Fitting an antibody to a charged patch on cobalt-precorrin 5A hydrolase

A surface that mixes arginines and aspartates with valines and prolines poses an awkward chemical problem: a binder must cover the nonpolar parts without stranding the charges beside them. That was the challenge on cobalt-precorrin 5A hydrolase from Nocardiaceae, and the binder was an antibody Fv. Every structure and outcome here was computed, and none was measured.

Target sequence: MRKAPGVGKVPEGIWVGVGIRPEASADEIEAALGILDGTDEVLGIATLDRRVDHPALVEVARRRSVPIRGFAATDLAAVAVPTPSERVRDAVGSPAVAEAAAILAAGGGPLVVPKRSYRSVTVAAARKVS

Starting Fv: VH: QVQLVQSGAEVKKTGSSVKVSCKASGYTFTNAVFHWVRQAPGQALEWMGHFIVMSNEAKYNDKFKGRVTLTVDRSMSTAYMELSSLRSEDTAMYYCKTIDNTLDYWGQGTMVTVSS VL: DIVMTQSPDSLAVSLGERATINCKSSQSLTESDGKIADLTWYQQKPGQPPKLLIYWASKRASGVPDRFSGSGSGTDFTLTISSLQAEDVAVYYCQNSYDLPYTFGQGTKVEIK

Predicted structure:
Amino acid sequence: MRKAPGVGKVPEGIWVGVGIRPEASADEIEAALGILDGTDEVLGIATLDRRVDHPALVEVARRRSVPIRGFAATDLAAVAVPTPSERVRDAVGSPAVAEAAAILAAGGGPLVVPKRSYRSVTVAAARKVS
Amino acid sequence: QVQLVQSGAEVKKTGSSVKVSCKASGYTFTNAVFHWVRQAPGQALEWMGHFIVMSNEAKYNDKFKGRVTLTVDRSMSTAYMELSSLRSEDTAMYYCKTIDNTLDYWGQGTMVTVSS
Amino acid sequence: DIVMTQSPDSLAVSLGERATINCKSSQSLTESDGKIADLTWYQQKPGQPPKLLIYWASKRASGVPDRFSGSGSGTDFTLTISSLQAEDVAVYYCQNSYDLPYTFGQGTKVEIK
Repeated sequence: MRKAPGVGKVPEGIWVGVGIRPEASADEIEAALGILDGTDEVLGIATLDRRVDHPALVEVARRRSVPIRGFAATDLAAVAVPTPSERVRDAVGSPAVAEAAAILAAGGGPLVVPKRSYRSVTVAAARKVS
Repeated sequence: QVQLVQSGAEVKKTGSSVKVSCKASGYTFTNAVFHWVRQAPGQALEWMGHFIVMSNEAKYNDKFKGRVTLTVDRSMSTAYMELSSLRSEDTAMYYCKTIDNTLDYWGQGTMVTVSS
Repeated sequence: DIVMTQSPDSLAVSLGERATINCKSSQSLTESDGKIADLTWYQQKPGQPPKLLIYWASKRASGVPDRFSGSGSGTDFTLTISSLQAEDVAVYYCQNSYDLPYTFGQGTKVEIK
């Protein structure tokens, strides 16, 4: 049985990297994630270590029934991302966190949704590699 | 209302292990991140590590890595901290903690006394 | 590891007077946008677990009296009790909430003079 490109096998899922400010709301996070709806299976949310118990992020992960993984700032800074010229402080800010966390959680897999920002939230997605 | 109830006091000999339980109620267990913090008598608080229930993953303070194991039992809504190769310096009150909606909640503490 | 240093180690203050506790971190706890610092203050009374007072350096937790205030950014932080009450006798701890491990200061014991 032949299928169109991208149909006929379950694609490897994606990890969604999320960079957020401390005061980010669940509605802001959901709005930012909305650009990913209907693409691939979301395997989990990846973020900076100090965000893993952020109440808005935890609530969004619960609604979507996905895990949250945290990463150290130093591990995130070591990941090659499309904006490598960002300053060291910016490397651990919301935009840099999203792409790097997605790639790390995905096991080094390719970035398939580059960073997109909405208010205090930045999201990106990387495809899991086996 | 979030509640964390810890297991009772333990008296242990050096070289043995202790496993402290922390039973959670009043919120969704799968959303929890359990932190473990200890305090030797008259001493400062010391962060030991945390466990992220949704990802089934622990991270540790390097000072304790290798001796501390954090786990959960989802069916019992209970988090566990196991400390191995006990020393007299491990005599302390051990706390579990979680965060819900910007407030944190602490267990009552479990005194672990280590003697030779 | 981020080292948290409190001063003084102990403090005796008359009832109704101001108590001031300082906390210094070995590196900045300020978020990249410069607006929030990931510094937490706890109160601990004898025989009790710690109680959250202040998060983000200056935000009072729910139910904490407004005589408690936090300030500071970067590496230098202050907890102030504007008018000390009898029930404020406790040990106060600052905590790095910025990076693992989430280290605590050594504590400041507050007593009534």

HC and LC mark the antibody's heavy and light chains, each numbered sequentially. Residues without either label belong to the target.

In the starting model, LC carboxylates paired with R21, R50 and R51, while the HC met D49, D53 and R69 and covered a nonpolar stretch including V52, A61 and P67. A script made substitutions in the best design so far, the incumbent, and each variant was compared with it.

1. HC M54V, LC I36K and LC D99Y together were predicted to be strongly deleterious. The variant could not be placed reliably on the target. HC M54 had reached A61, R62, V66 and P67, LC I36 had rested on P22, and LC D99 had paired with R50. Shortening the first, charging the second or neutralizing the third could each have hurt.

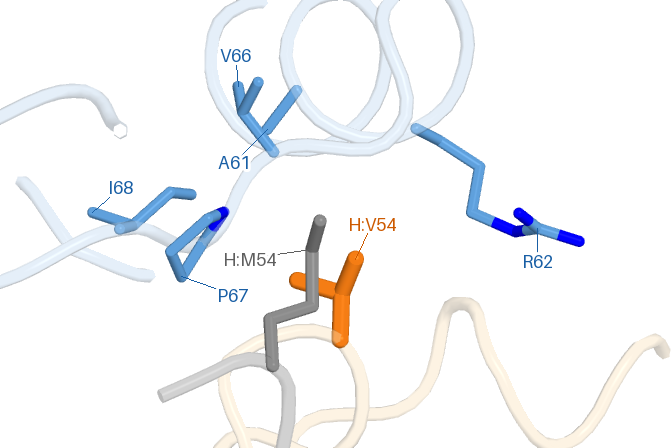
HC M54V near A61, R62, V66, P67 and I68, with the old side chain gray, the new one orange and target residues blue. Here and below, any dashes link polar atoms that lie close in one sampled model; a bond that most other predictions lack is treated as absent in the text.

2. LC D38E was predicted to be neutral, and the starting design stayed. In CDR-L1, the aspartate had formed a salt bridge with R50, whereas the longer glutamate lay against R50 and paired with R51. This looked like an even trade of one arginine for its neighbor.

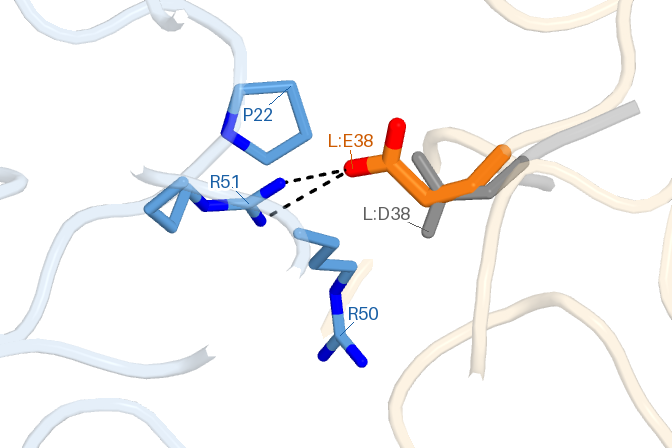
LC D38E with P22, R50 and R51.

3. With HC T102Y, LC G34S and LC D38E, the modelled interaction got stronger, and all three were kept. The CDR-H3 tyrosine settled against P55, which threonine had only grazed, and the serine met R21 and P22, where glycine had made no lasting contact. LC E38 again paired with R51, while LC D33 exchanged its R21 salt bridge for hydrogen bonds to S94. Since LC D38E alone had been neutral, the gain probably involved one or both of the other substitutions.

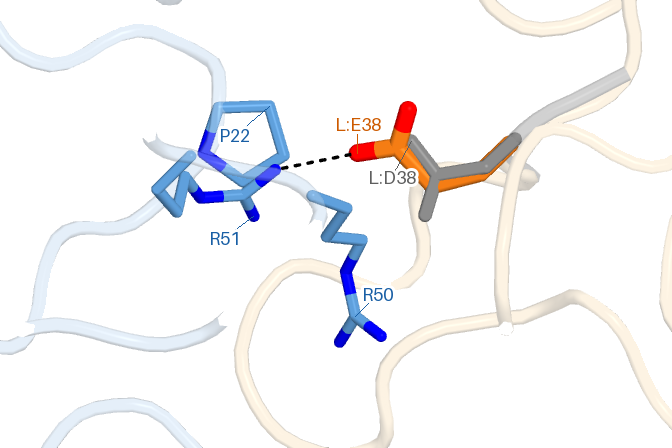
LC D38E in this variant, beside P22, R50 and R51.

4. The combination of HC N31H, HC I52K and LC D99N scored far below the incumbent. No dependable binding mode emerged. HC N31 had touched V58 and R62, HC I52 had sat against V52, and LC D99 no longer had a regular partner. Putting a charge against valine was a plausible culprit, though it was not tested alone.

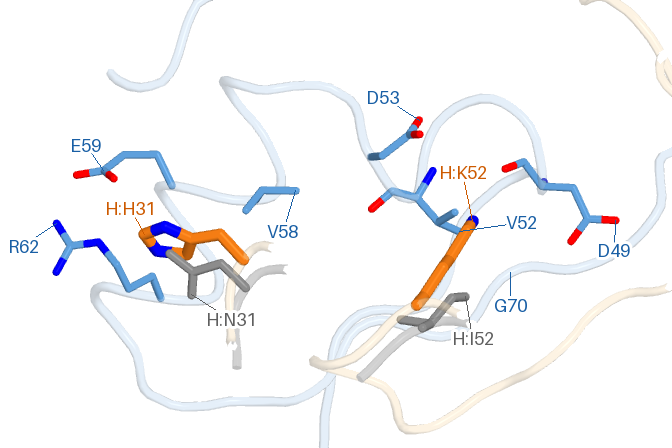
HC N31H and HC I52K, laid onto the earlier design's pose, near V52, D53, V58 and R62.

5. HC N101D, LC S34G and LC Y102F were predicted to diminish binding sharply. The model found no convincing complex. The substitutions put a charge at the fringe of P55, removed the serine beside R21 and P22, and took the hydroxyl off a tyrosine lying against R50. Their effects could not be separated.

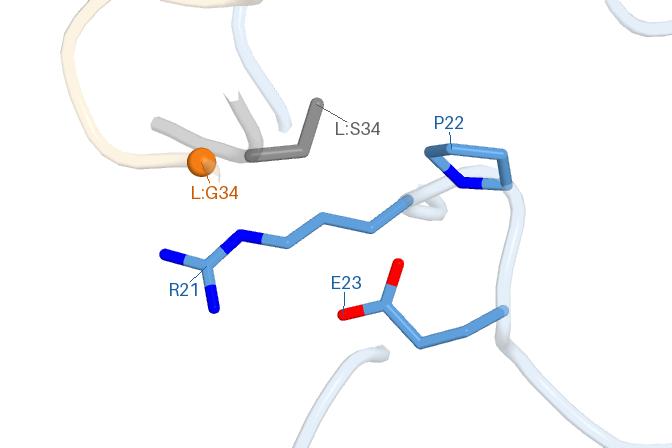
LC S34G next to R21, P22 and E23.

6. On its own, LC Y102M made the modelled interaction much weaker. This CDR-L3 tyrosine had lain against R50, and without it the Fv's placement became uncertain. An aromatic ring offers arginine a flat face that methionine lacks. The phenylalanine in variant 5 had kept the ring, so the hydroxyl may also have mattered, although other substitutions clouded that comparison.

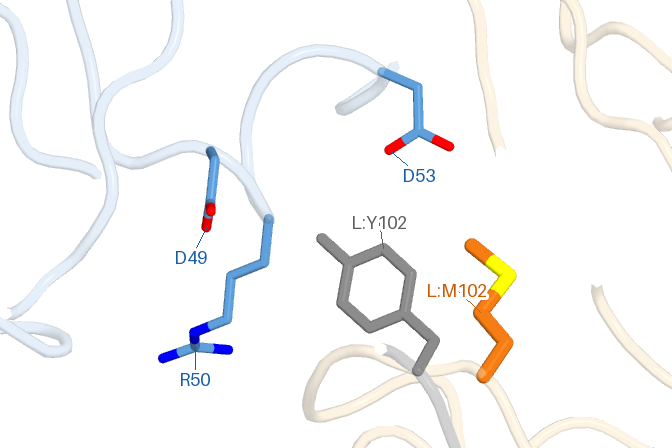
LC Y102M among D49, R50 and D53.

7. HC N31L, HC D104E and LC Y98F were predicted to boost binding, making this the new incumbent. The CDR-H1 leucine touched R62, where asparagine had touched both V58 and R62. HC position 104 stayed clear of the target, and LC F98 preserved the tyrosine's contact and backbone hydrogen bond with R50. Nearby, HC V33 picked up V52. Leucine may have suited the hydrocarbon stem of R62, but the contacts did not single out a cause.

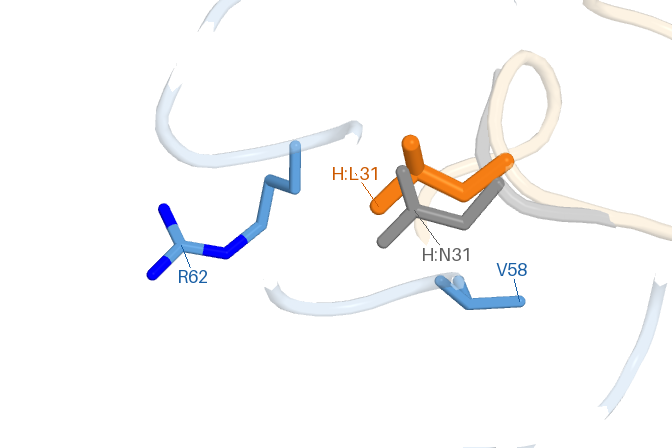
HC N31L beside V58 and R62.

8. A variant carrying HC K59R, HC I99F and HC Y102F scored below the incumbent. Arginine preserved the lysine's salt bridge to D49 and hydrogen bond to the G70 backbone, and HC F102 still covered P55. HC F99 pressed against D53 and P55, where isoleucine had just brushed D53, and HC H35 lost its hydrogen bond to D53. Crowding that carboxylate with a nonpolar ring may have outweighed the added contact.

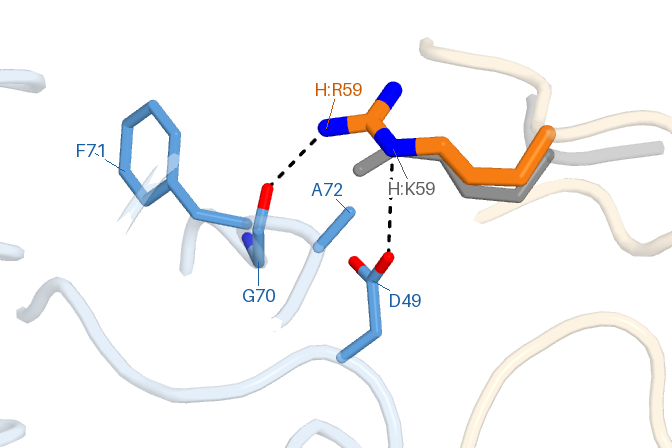
HC K59R with D49, G70, F71 and A72.

9. Combining HC M54Y, LC D33P and LC F98Y was predicted to be highly deleterious. The resulting complex was too uncertain to interpret. Tyrosine had already been tolerated at LC position 98, so suspicion fell on the other two. A rigid ring replaced the flexible methionine against A61 and P67, and proline removed a carboxylate that had bonded to R21 and S94 while also constraining CDR-L1.

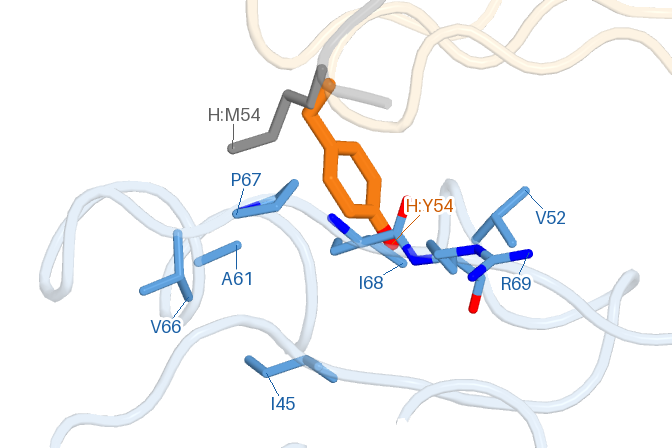
HC M54Y, laid onto the earlier design's pose, near A61, V66, P67 and I68.

10. LC I36Y strengthened the modelled interaction and was carried forward. The tyrosine touched P22 and E23, just as isoleucine had, and elsewhere HC M54 gained contact with I68. Aromatic rings stack well on proline, so a better fit over the same target loop was a reasonable explanation.

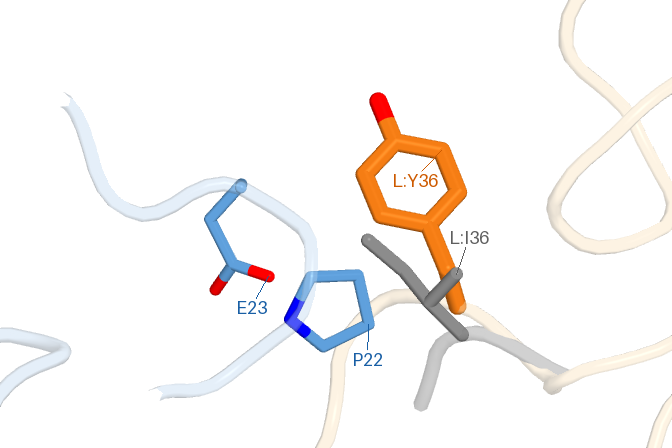
LC I36Y against P22 and E23.

11. HC H35R scored about level with the incumbent and was not retained. The histidine's hydrogen bond to D53 became a salt bridge, and HC H50 gained a hydrogen bond to D49, but HC K59 lost its salt bridge there. The polar gains and losses may have cancelled, with either residue an adequate partner for D53.

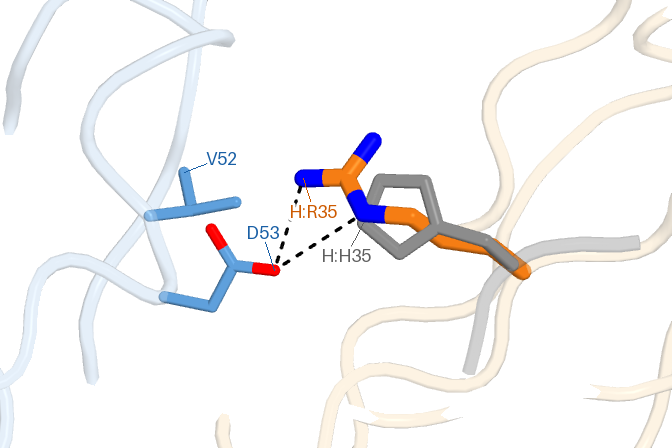
HC H35R beside V52 and D53.

12. Together, LC D33Q, LC F98D and LC L100R were predicted to diminish binding. LC D98 formed a salt bridge with R50 and LC R100 formed one with D49, where both predecessors had offered nonpolar side chains. LC Q33 lost the aspartate's slight contact with R21. Both newly paired target charges already had partners, so the extra bridges may not have repaid the cost of shedding water and losing the ring against R50.

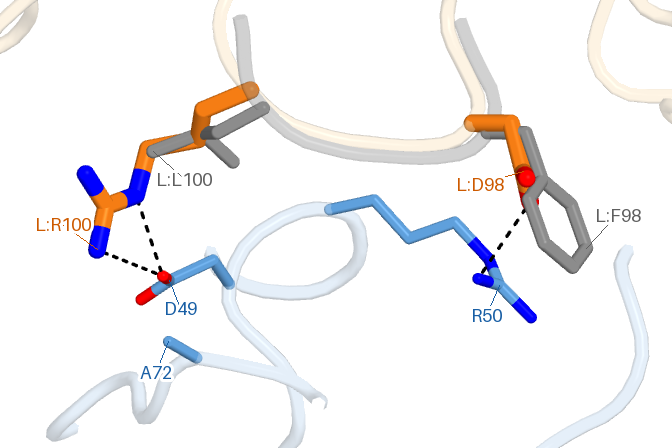
LC F98D and LC L100R with D49, R50 and A72.

13. The modelled interaction got far weaker with HC L31I, LC W56L and LC S97E. The Fv shifted on the target, though HC I31 touched V58 and R62 as leucine by then did. In CDR-L2, LC L56 kept P22 but lost the tryptophan's contact with E23, and LC E97 remained as marginal to R50 as the serine. Losing the broad indole might have unsettled the fit, but no substitution was isolated.

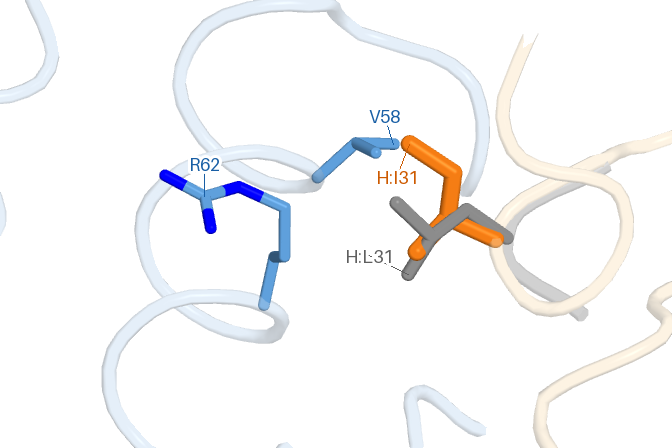
HC L31I beside V58 and R62.

14. HC I99P, LC S32I and LC L100M scored well below the incumbent, by a large margin. Proline made closer contact with D53, LC I32 skimmed R21 as serine had, and methionine stayed against D49. HC M54 moved from I68 toward S65 and V66. These modest changes did not explain so large a drop, though proline may have strained CDR-H3.

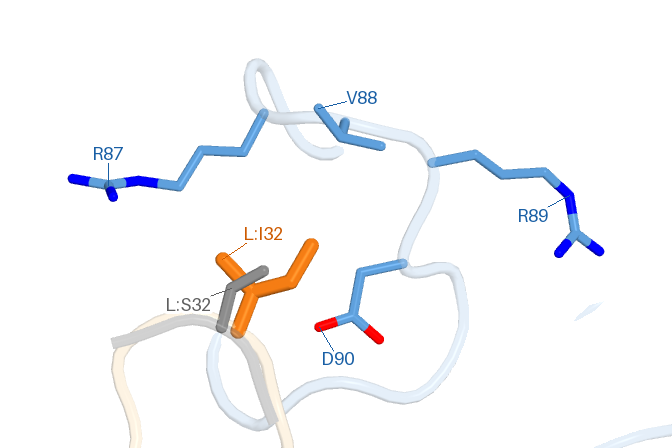
LC S32I near R87, V88, R89 and D90.

15. Predicted binding was essentially unchanged by HC Y102F, so the tyrosine stayed. Both rings lay against P55, suggesting that the hydroxyl added little. This also pointed to HC K59R or HC I99F as the likelier source of the loss in variant 8.

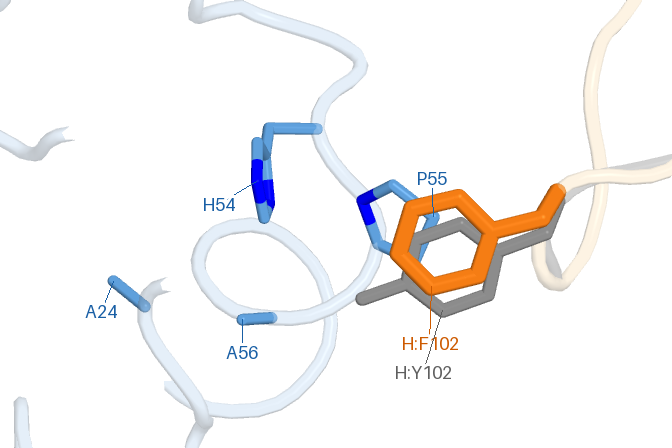
HC Y102F with A24, H54, P55 and A56.

16. HC K59N was predicted to be severely deleterious. The CDR-H2 lysine had bonded to both D49 and the G70 backbone, whereas the short, neutral asparagine hardly reached D49. HC E57 also lost its hydrogen bond to G70, LC E31 switched from R50 to R51, and LC Y36 left P22. The lysine's reach and charge appeared to help hold the wider interface in place.

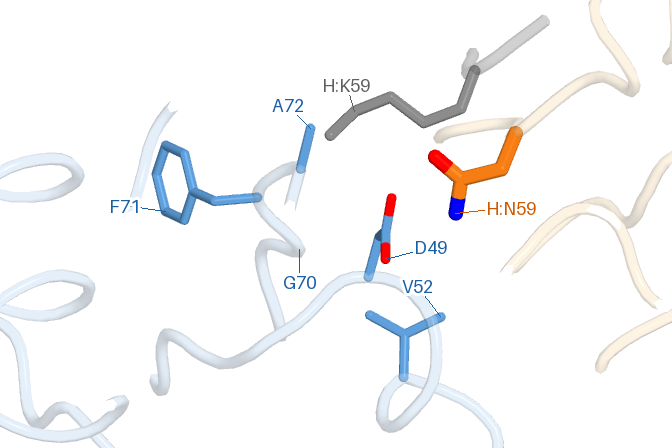
HC K59N near D49, V52, G70, F71 and A72.

Variant 10 was the best design overall, scoring far above the start with a confidently predicted interface. It carried HC N31L, T102Y and D104E, and LC G34S, I36Y, D38E and Y98F.

Final Fv: VH: QVQLVQSGAEVKKTGSSVKVSCKASGYTFTLAVFHWVRQAPGQALEWMGHFIVMSNEAKYNDKFKGRVTLTVDRSMSTAYMELSSLRSEDTAMYYCKTIDNYLEYWGQGTMVTVSS VL: DIVMTQSPDSLAVSLGERATINCKSSQSLTESDSKYAELTWYQQKPGQPPKLLIYWASKRASGVPDRFSGSGSGTDFTLTISSLQAEDVAVYYCQNSFDLPYTFGQGTKVEIK

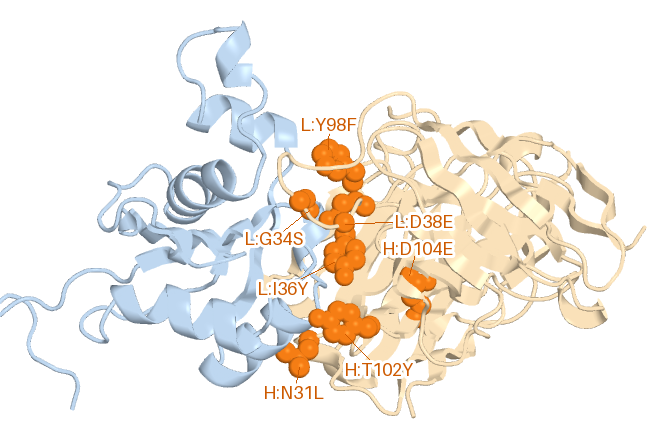
The whole final complex, with the target pale blue, the binder pale orange and side chains that differ from the start as orange spheres.

On this target, the predictions favored aromatic rings over prolines: tyrosine at LC 36 for P22, alongside LC W56, and tyrosine or phenylalanine at HC 102 for P55. Around R50 and R51, they favored tyrosine at LC 102, a ring at LC 98 and acids at LC 31 and 38. D49 and G70 appeared to need a long, positive side chain at HC 59, with lysine the best supported, while D53 accepted histidine or arginine at HC 35. The best model also paired HC E57 with R69 and kept nonpolar HC L31, I52 and M54 along the stretch from V52 to I68.

The clearest things to avoid were HC K59N and LC Y102M, each predicted to be very damaging alone. Combined variants also counselled caution about prolines in the contact loops, bulk beside D53, and trading nonpolar contacts for charges, even when those charges formed new salt bridges.